Scientist: The target is a lipocalin-like domain-containing protein from Niastella.

Target sequence: MKRTFTKFLVLALLAVTSFTACKKSSNDVLTVTKDNLAATYTIISVKAKAPNTPEQDVTSSNFDACEMDDQIILKNDFTATYVDAGTQCSPVGGGSDVWAYNNGILTIAGEDFTVKSLTRGTLVLEQTANISGFVVTVTSTYRRY

Starting minibinder: MKIYLLLFPKRRRRRRFAGRLEVSEAVLKEIDGRRFEVYDVSLRSNDGGRSFLFRLLIELENQ

The two are predicted to dock like this:
Amino acid sequence: MKRTFTKFLVLALLAVTSFTACKKSSNDVLTVTKDNLAATYTIISVKAKAPNTPEQDVTSSNFDACEMDDQIILKNDFTATYVDAGTQCSPVGGGSDVWAYNNGILTIAGEDFTVKSLTRGTLVLEQTANISGFVVTVTSTYRRY
Amino acid sequence: MKIYLLLFPKRRRRRRFAGRLEVSEAVLKEIDGRRFEVYDVSLRSNDGGRSFLFRLLIELENQ
């Protein structure tokens, strides 16, 4: 009986430590607020969808490999900074602008995006266009630091 | 009506921030007796940087 109880105690302890080691997951949903949007972002993917078509990954048509390490930094003072990090494709350096958030719309450097998802580890932004009466959706996923 | 998304390697200017969707004027093309409206879709930023995303083909119905 003590040996069996000891085995349960050890298993429970391992489960607790594993749980505490993972208590803040990158998948944890965040309330979409200025404070939570203020973070550093790198691009993961861009996907496009037209009506009655499968969603397609268009990342490689939009980003060179040297751009995949670039950072967008949104600060609590509403400044936005683009950092040309890692291997540079071009001699053009970084830049600064402003950002804002209001009622589901994230505005960066004067361009509006619908916030579809904000988690501890990701930001998902959506843009749409009406093309000949069809709504085409472009979804950008960023890693959030 | 059928819709197609095509990807091409296209030369682009580097953009700094995520840009707005920019849609080209329609180009009419006929391929193997089938007629299409063709659009190029890009992201364009305030600083004039632009990057290609995809080409959209909308097949026109025969009349």

All structures and binding effects here are computed predictions, not laboratory measurements.

In the first round, what do the binder substitutions Gly19→Gln and Leu53→Thr do?

Colleague: They are predicted to weaken binding greatly, so the starting sequence remains the working design. Position 19 keeps its backbone hydrogen bond to target Gln127. Thr53, however, loses leucine's backbone bond to target Ser61 and its packing against Asn62 and Val138, which may be the costlier change.

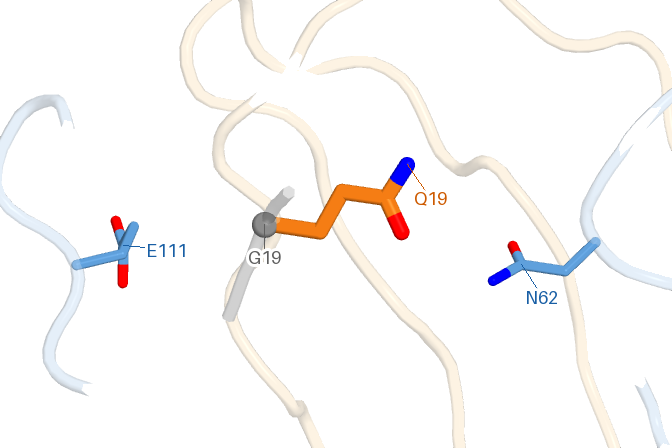
Gly19→Gln, with the old side chain gray, the new one orange, and target Asn62 and Glu111 blue. The close-ups each come from a single predicted structure, whose polar contacts are dashed; only those that persist from model to model count as bonds in the text.

Scientist: What about Arg15→Leu with Tyr39→His?

Colleague: This pair is predicted to strengthen binding and is carried forward. Leu15 gives up arginine's contact with target Phe63, and His39 keeps target Ile131 but leaves Ser132. Binder Ser51 gains hydrogen bonds to the target backbone at Ser61 and Asn62, so the benefit may be indirect.

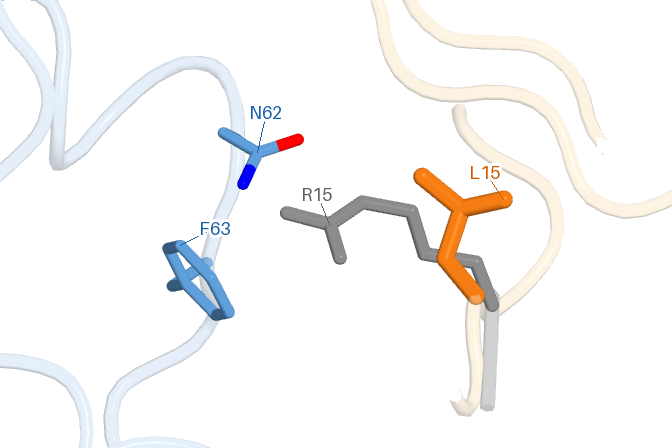
Arg15→Leu with target Asn62 and Phe63.

Scientist: And Arg14→Thr with Ala18→Ile?

Colleague: They are predicted to destabilize the complex severely. Ile18 reaches more of the target's hydrophobic residues, but the binder shifts, and Thr14 cannot keep arginine's salt bridges to target Glu67, Asp70 and Asp84. Either lost charge or added bulk could be responsible.

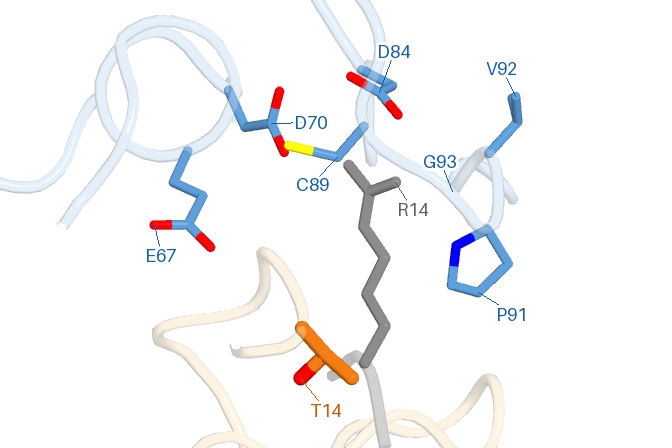
Arg14→Thr with target residues including Glu67, Asp70 and Asp84.

Scientist: How do Leu43→Ser and Phe54→Leu fare?

Colleague: Binding is predicted to weaken sharply. Binder Phe54 lies against target Ala48, Val58 and Val136, whereas leucine only grazes Ala48. Ser43 loses light contact with target Asn62 and Gln127. The smaller side chains probably leave this surface poorly covered.

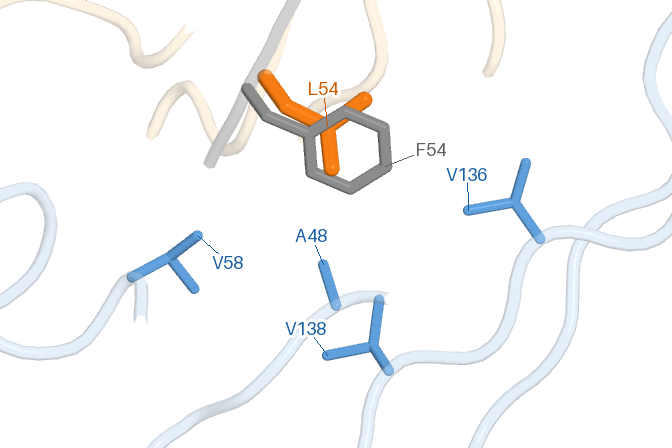
Phe54→Leu with target Ala48, Val58, Val136 and Val138.

Scientist: What follows from Leu7→Phe, Arg20→Phe and Phe17→Trp?

Colleague: Together they are predicted to destabilize the complex greatly. Phe7 adds contact with target Gln56, while Trp17 gains target Gly95 and Ser96 but loses Ile72. Phe20 still meets target Glu111, without arginine's salt bridge. Extra aromatic surface seems a poor exchange for charge pairing and fit.

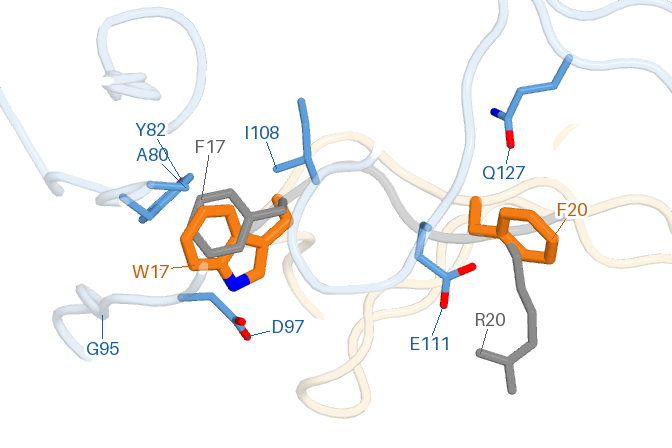
Phe17→Trp and Arg20→Phe with target residues including Tyr82, Ile108 and Glu111.

Scientist: And Ala18→Trp with Leu53→Pro?

Colleague: Much weaker binding is predicted. Trp18 adds contact with target Ile72 and Ile108, but position 53 disengages. Proline lacks a backbone amide hydrogen and suits strands poorly, which may explain the lost bond to target Ser61.

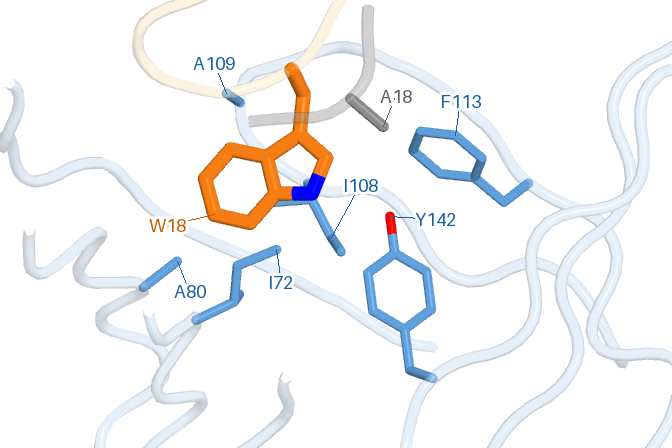
Ala18→Trp with target residues including Ile72, Ile108 and Phe113.

Scientist: What do Leu5→Ala and Ala18→Val do?

Colleague: They are predicted to weaken binding. Val18 adds target Ile108 and Glu111 to its contacts, but Ala5, on the binder's first strand, no longer reaches target Ala48 or Gln56. Binder Leu7 also leaves target Val58, suggesting that this edge loosens.

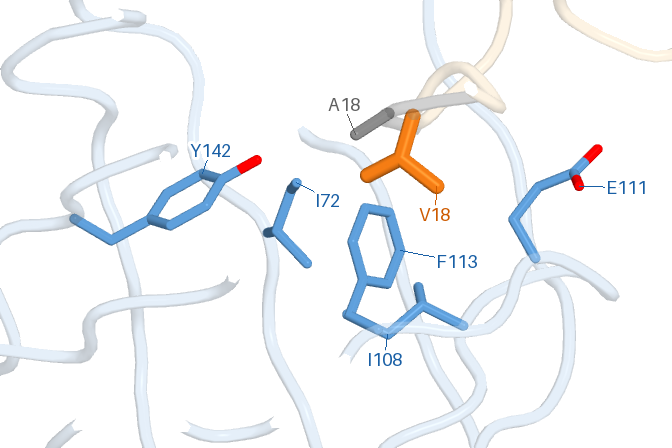
Ala18→Val with target residues including Ile108, Glu111 and Phe113.

Scientist: How about Leu7→Trp with Leu21→Tyr?

Colleague: The pair is predicted to destabilize the complex badly, and the binder cannot be placed reliably. Leu7 contacts target Val58, and Leu21 rests against target Gln127, Thr128 and Val138. Larger rings may not fit, but there are no dependable new contacts to confirm that.

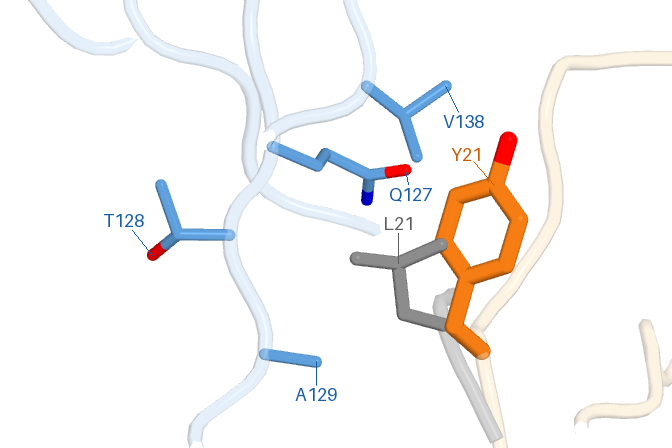
Leu21→Tyr with target Gln127, Thr128, Ala129 and Val138.

Scientist: And Leu15→Arg with Ala18→Pro?

Colleague: Predicted binding is essentially unchanged, and the working design stays. Arg15, like leucine, only brushes target Glu67 and Tyr82. Pro18 keeps target Phe113 and adds Ile72, while some polar contacts elsewhere disappear, perhaps offsetting that gain.

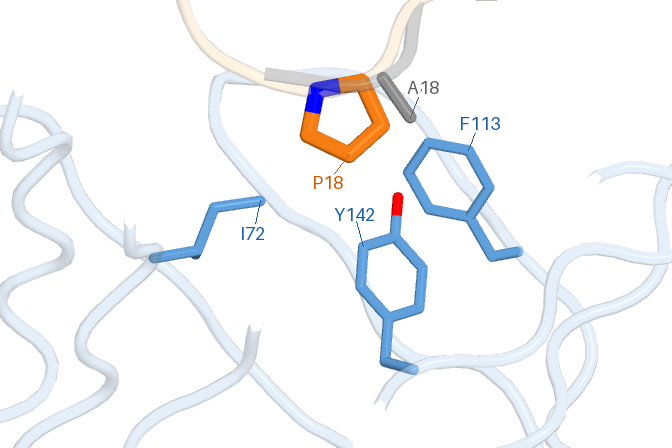
Ala18→Pro with target Ile72, Phe113 and Tyr142.

Scientist: What happens with Phe17→Met, Leu43→Phe and Phe52→Leu?

Colleague: They are predicted to weaken binding substantially. Met17 keeps target Ile72 and Ile108 and reaches Tyr142, but loses Ala80, Thr81, Tyr82, Asp97 and Ala109. Binder positions 43 and 52 remain marginal contacts. A flexible chain probably fills this site less well than a flat ring.

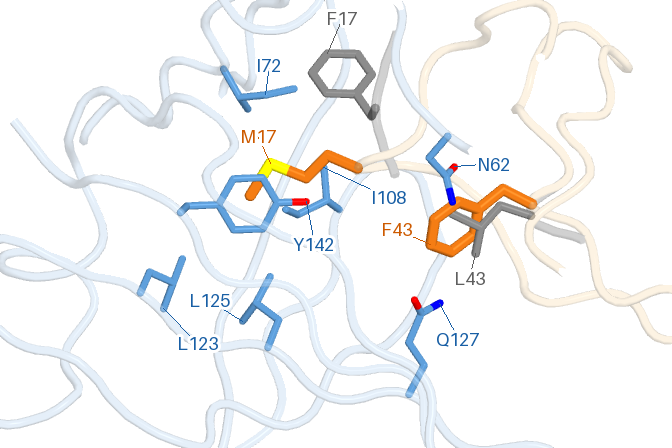
Phe17→Met and Leu43→Phe with target residues including Ile72, Ile108 and Gln127.

Scientist: What about Ala18→Pro with Leu43→Gln?

Colleague: This round is predicted to stabilize the complex, and both substitutions join the working design. Pro18 retains alanine's contact with target Phe113, while Gln43 turns a glancing contact with target Gln127 into a hydrogen bond. Binder Arg16 also gains a bond to the backbone of target Gly93. Glutamine's amide plausibly helps, though it is never tested alone.

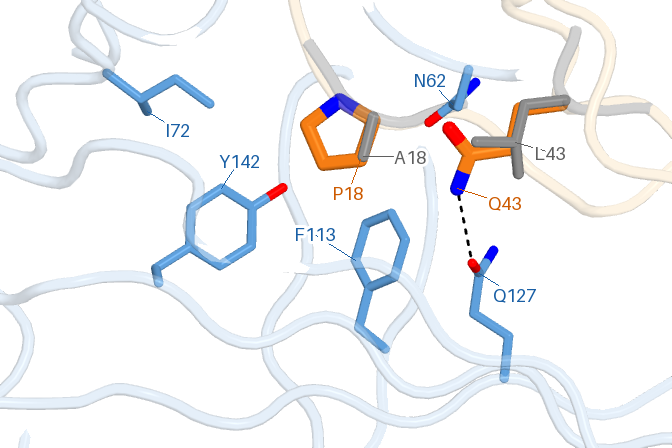
Ala18→Pro and Leu43→Gln with target residues including Phe113 and Gln127.

Scientist: And Ile3→Val with Phe54→Leu?

Colleague: Binding is predicted to weaken. Val3 preserves the contacts with target Thr53 and Phe134, but Leu54 holds only target Val58, losing Ala48 and Val136. This again suggests that the ring is needed to span that hydrophobic patch.

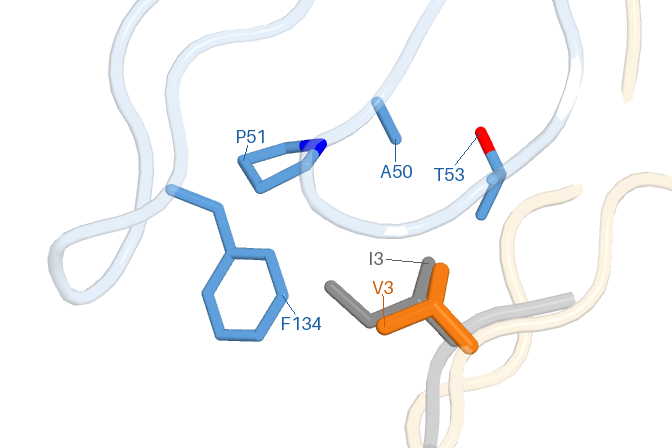
Ile3→Val with target Ala50, Pro51, Thr53 and Phe134.

Scientist: How do Arg13→Leu and Leu56→Lys fare?

Colleague: They are predicted to destabilize the complex severely, leaving no trustworthy binding arrangement. In the working design, Arg13 hydrogen-bonds to target Asn62, and Leu56 sits against target Ile131. Removing a polar anchor or putting charge on a nonpolar surface could each be harmful.

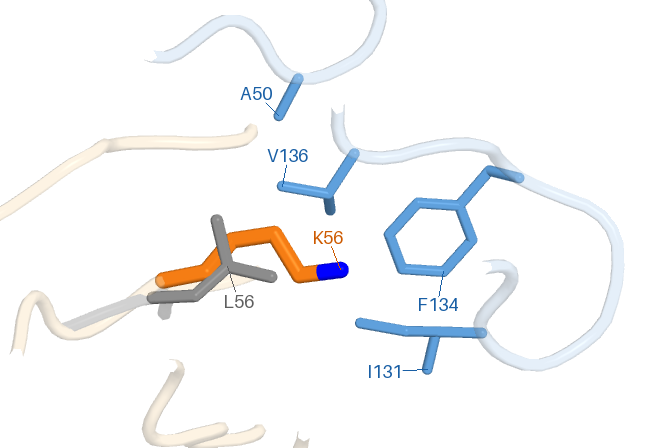
Leu56→Lys with target Ala50, Ile131, Phe134 and Val136.

Scientist: What of Leu15→Glu, Arg16→Tyr and Ile58→Val?

Colleague: These are predicted to weaken binding. Glu15 makes more contact than leucine but lies near target Glu67, Asp70 and Asp84, which probably repel it. Tyr16 trades arginine's bonds to the target backbone at Gly93 and Gly94 for one to Asp97. Val58 still meets target Phe134.

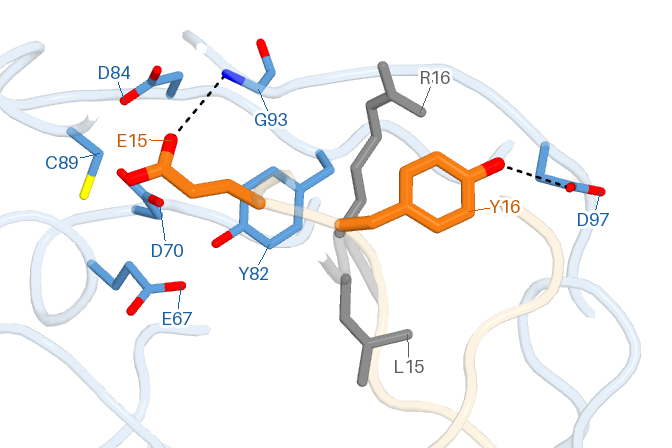
Arg16→Tyr and Leu15→Glu with target residues including Glu67, Asp70, Asp84 and Asp97.

Scientist: And Val41→Thr with Ser51→Asp?

Colleague: The complex is predicted to be far less stable. Thr41 loses a faint contact with target Ile131, and Asp51 loses serine's hydrogen bonds to target Asn62. Added polarity at 41 or negative charge at 51 may matter more than those lost contacts.

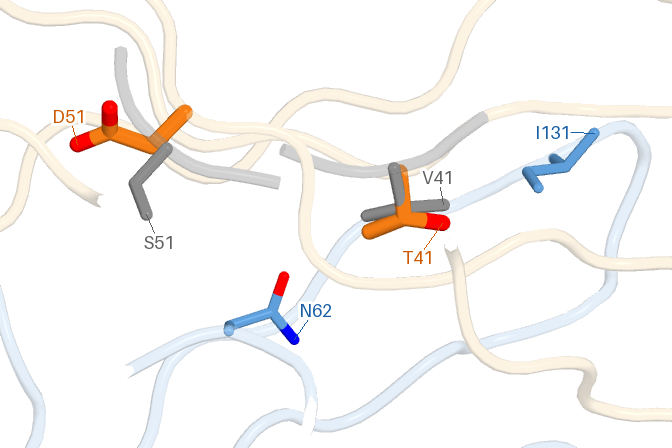
Ser51→Asp and Val41→Thr with target Asn62 and Ile131.

Scientist: What do Met1→Gln, Glu30→Thr and Ser51→Ala do?

Colleague: They are predicted to strengthen binding, and all are kept. Gln1 still contacts target Phe134, position 30 stays off the interface, and Ala51 gives up serine's bonds to target Asn62, so those appear dispensable. These local changes do not explain the gain, although binder Leu5 acquires a backbone bond to target Gln56.

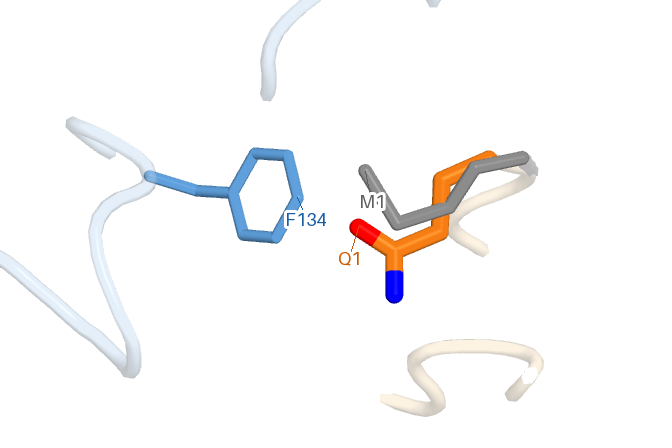
Met1→Gln with target Phe134.

Scientist: How about Phe17→Leu with Leu56→Phe?

Colleague: The pair is predicted to destabilize the complex. Phe56 extends from target Ile131 to Phe134 and Val136, but Leu17 loses target Thr81, Ser96, Asp97 and Ala109. The loss at 17 may outweigh any benefit at 56.

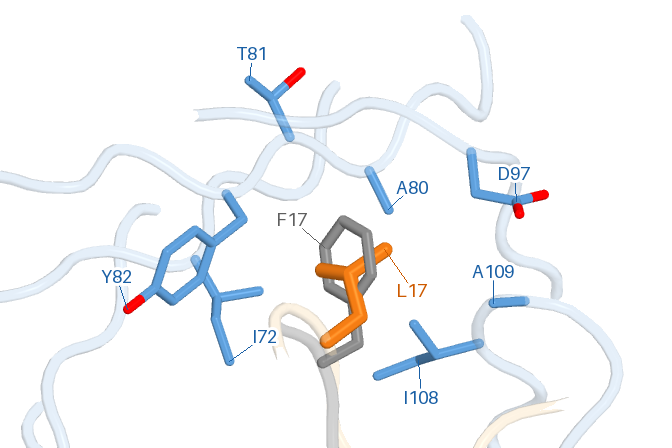
Phe17→Leu with target residues including Ile72, Tyr82, Asp97 and Ile108.

Scientist: Which design comes out best?

Colleague: The one carrying Met1→Gln, Arg15→Leu, Ala18→Pro, Glu30→Thr, Tyr39→His, Leu43→Gln and Ser51→Ala. It is predicted to bind much more strongly than the start, with a confidently modelled interface.

Final sequence: QKIYLLLFPKRRRRLRFPGRLEVSEAVLKTIDGRRFEVHDVSQRSNDGGRAFLFRLLIELENQ

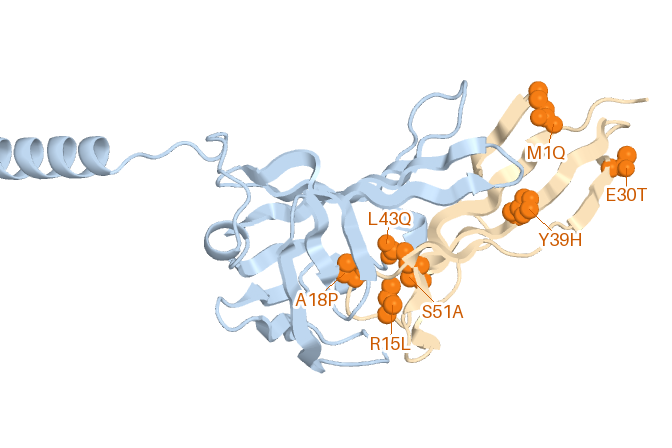
The final complex, with the target pale blue, the binder pale orange and side chains that differ from the start as orange spheres.

Scientist: So what does this target want from a binder?

Colleague: The predictions favor closely fitted hydrophobic side chains, although substitutions always come in groups, so individual preferences are inferences. Binder Phe17 suits the site around target Ile72, Tyr82 and Ile108, and binder Phe54 spans target Ala48, Val58 and Val136. Leucines at binder positions 5, 21, 53 and 56 extend the packing, with Leu53 also making a backbone bond to target Ser61. Position 18 does best with compact alanine or proline.

Around that core, they favor polar partners: binder Arg13 for target Asn62, Arg16 for the target backbone around Gly94, Arg20 for target Glu111 and Gln43 for target Gln127. They disfavor designs that replace either key phenylalanine or Leu53, remove Arg14, enlarge positions 7 and 21, or place acids at 15 or 51 or lysine at 56.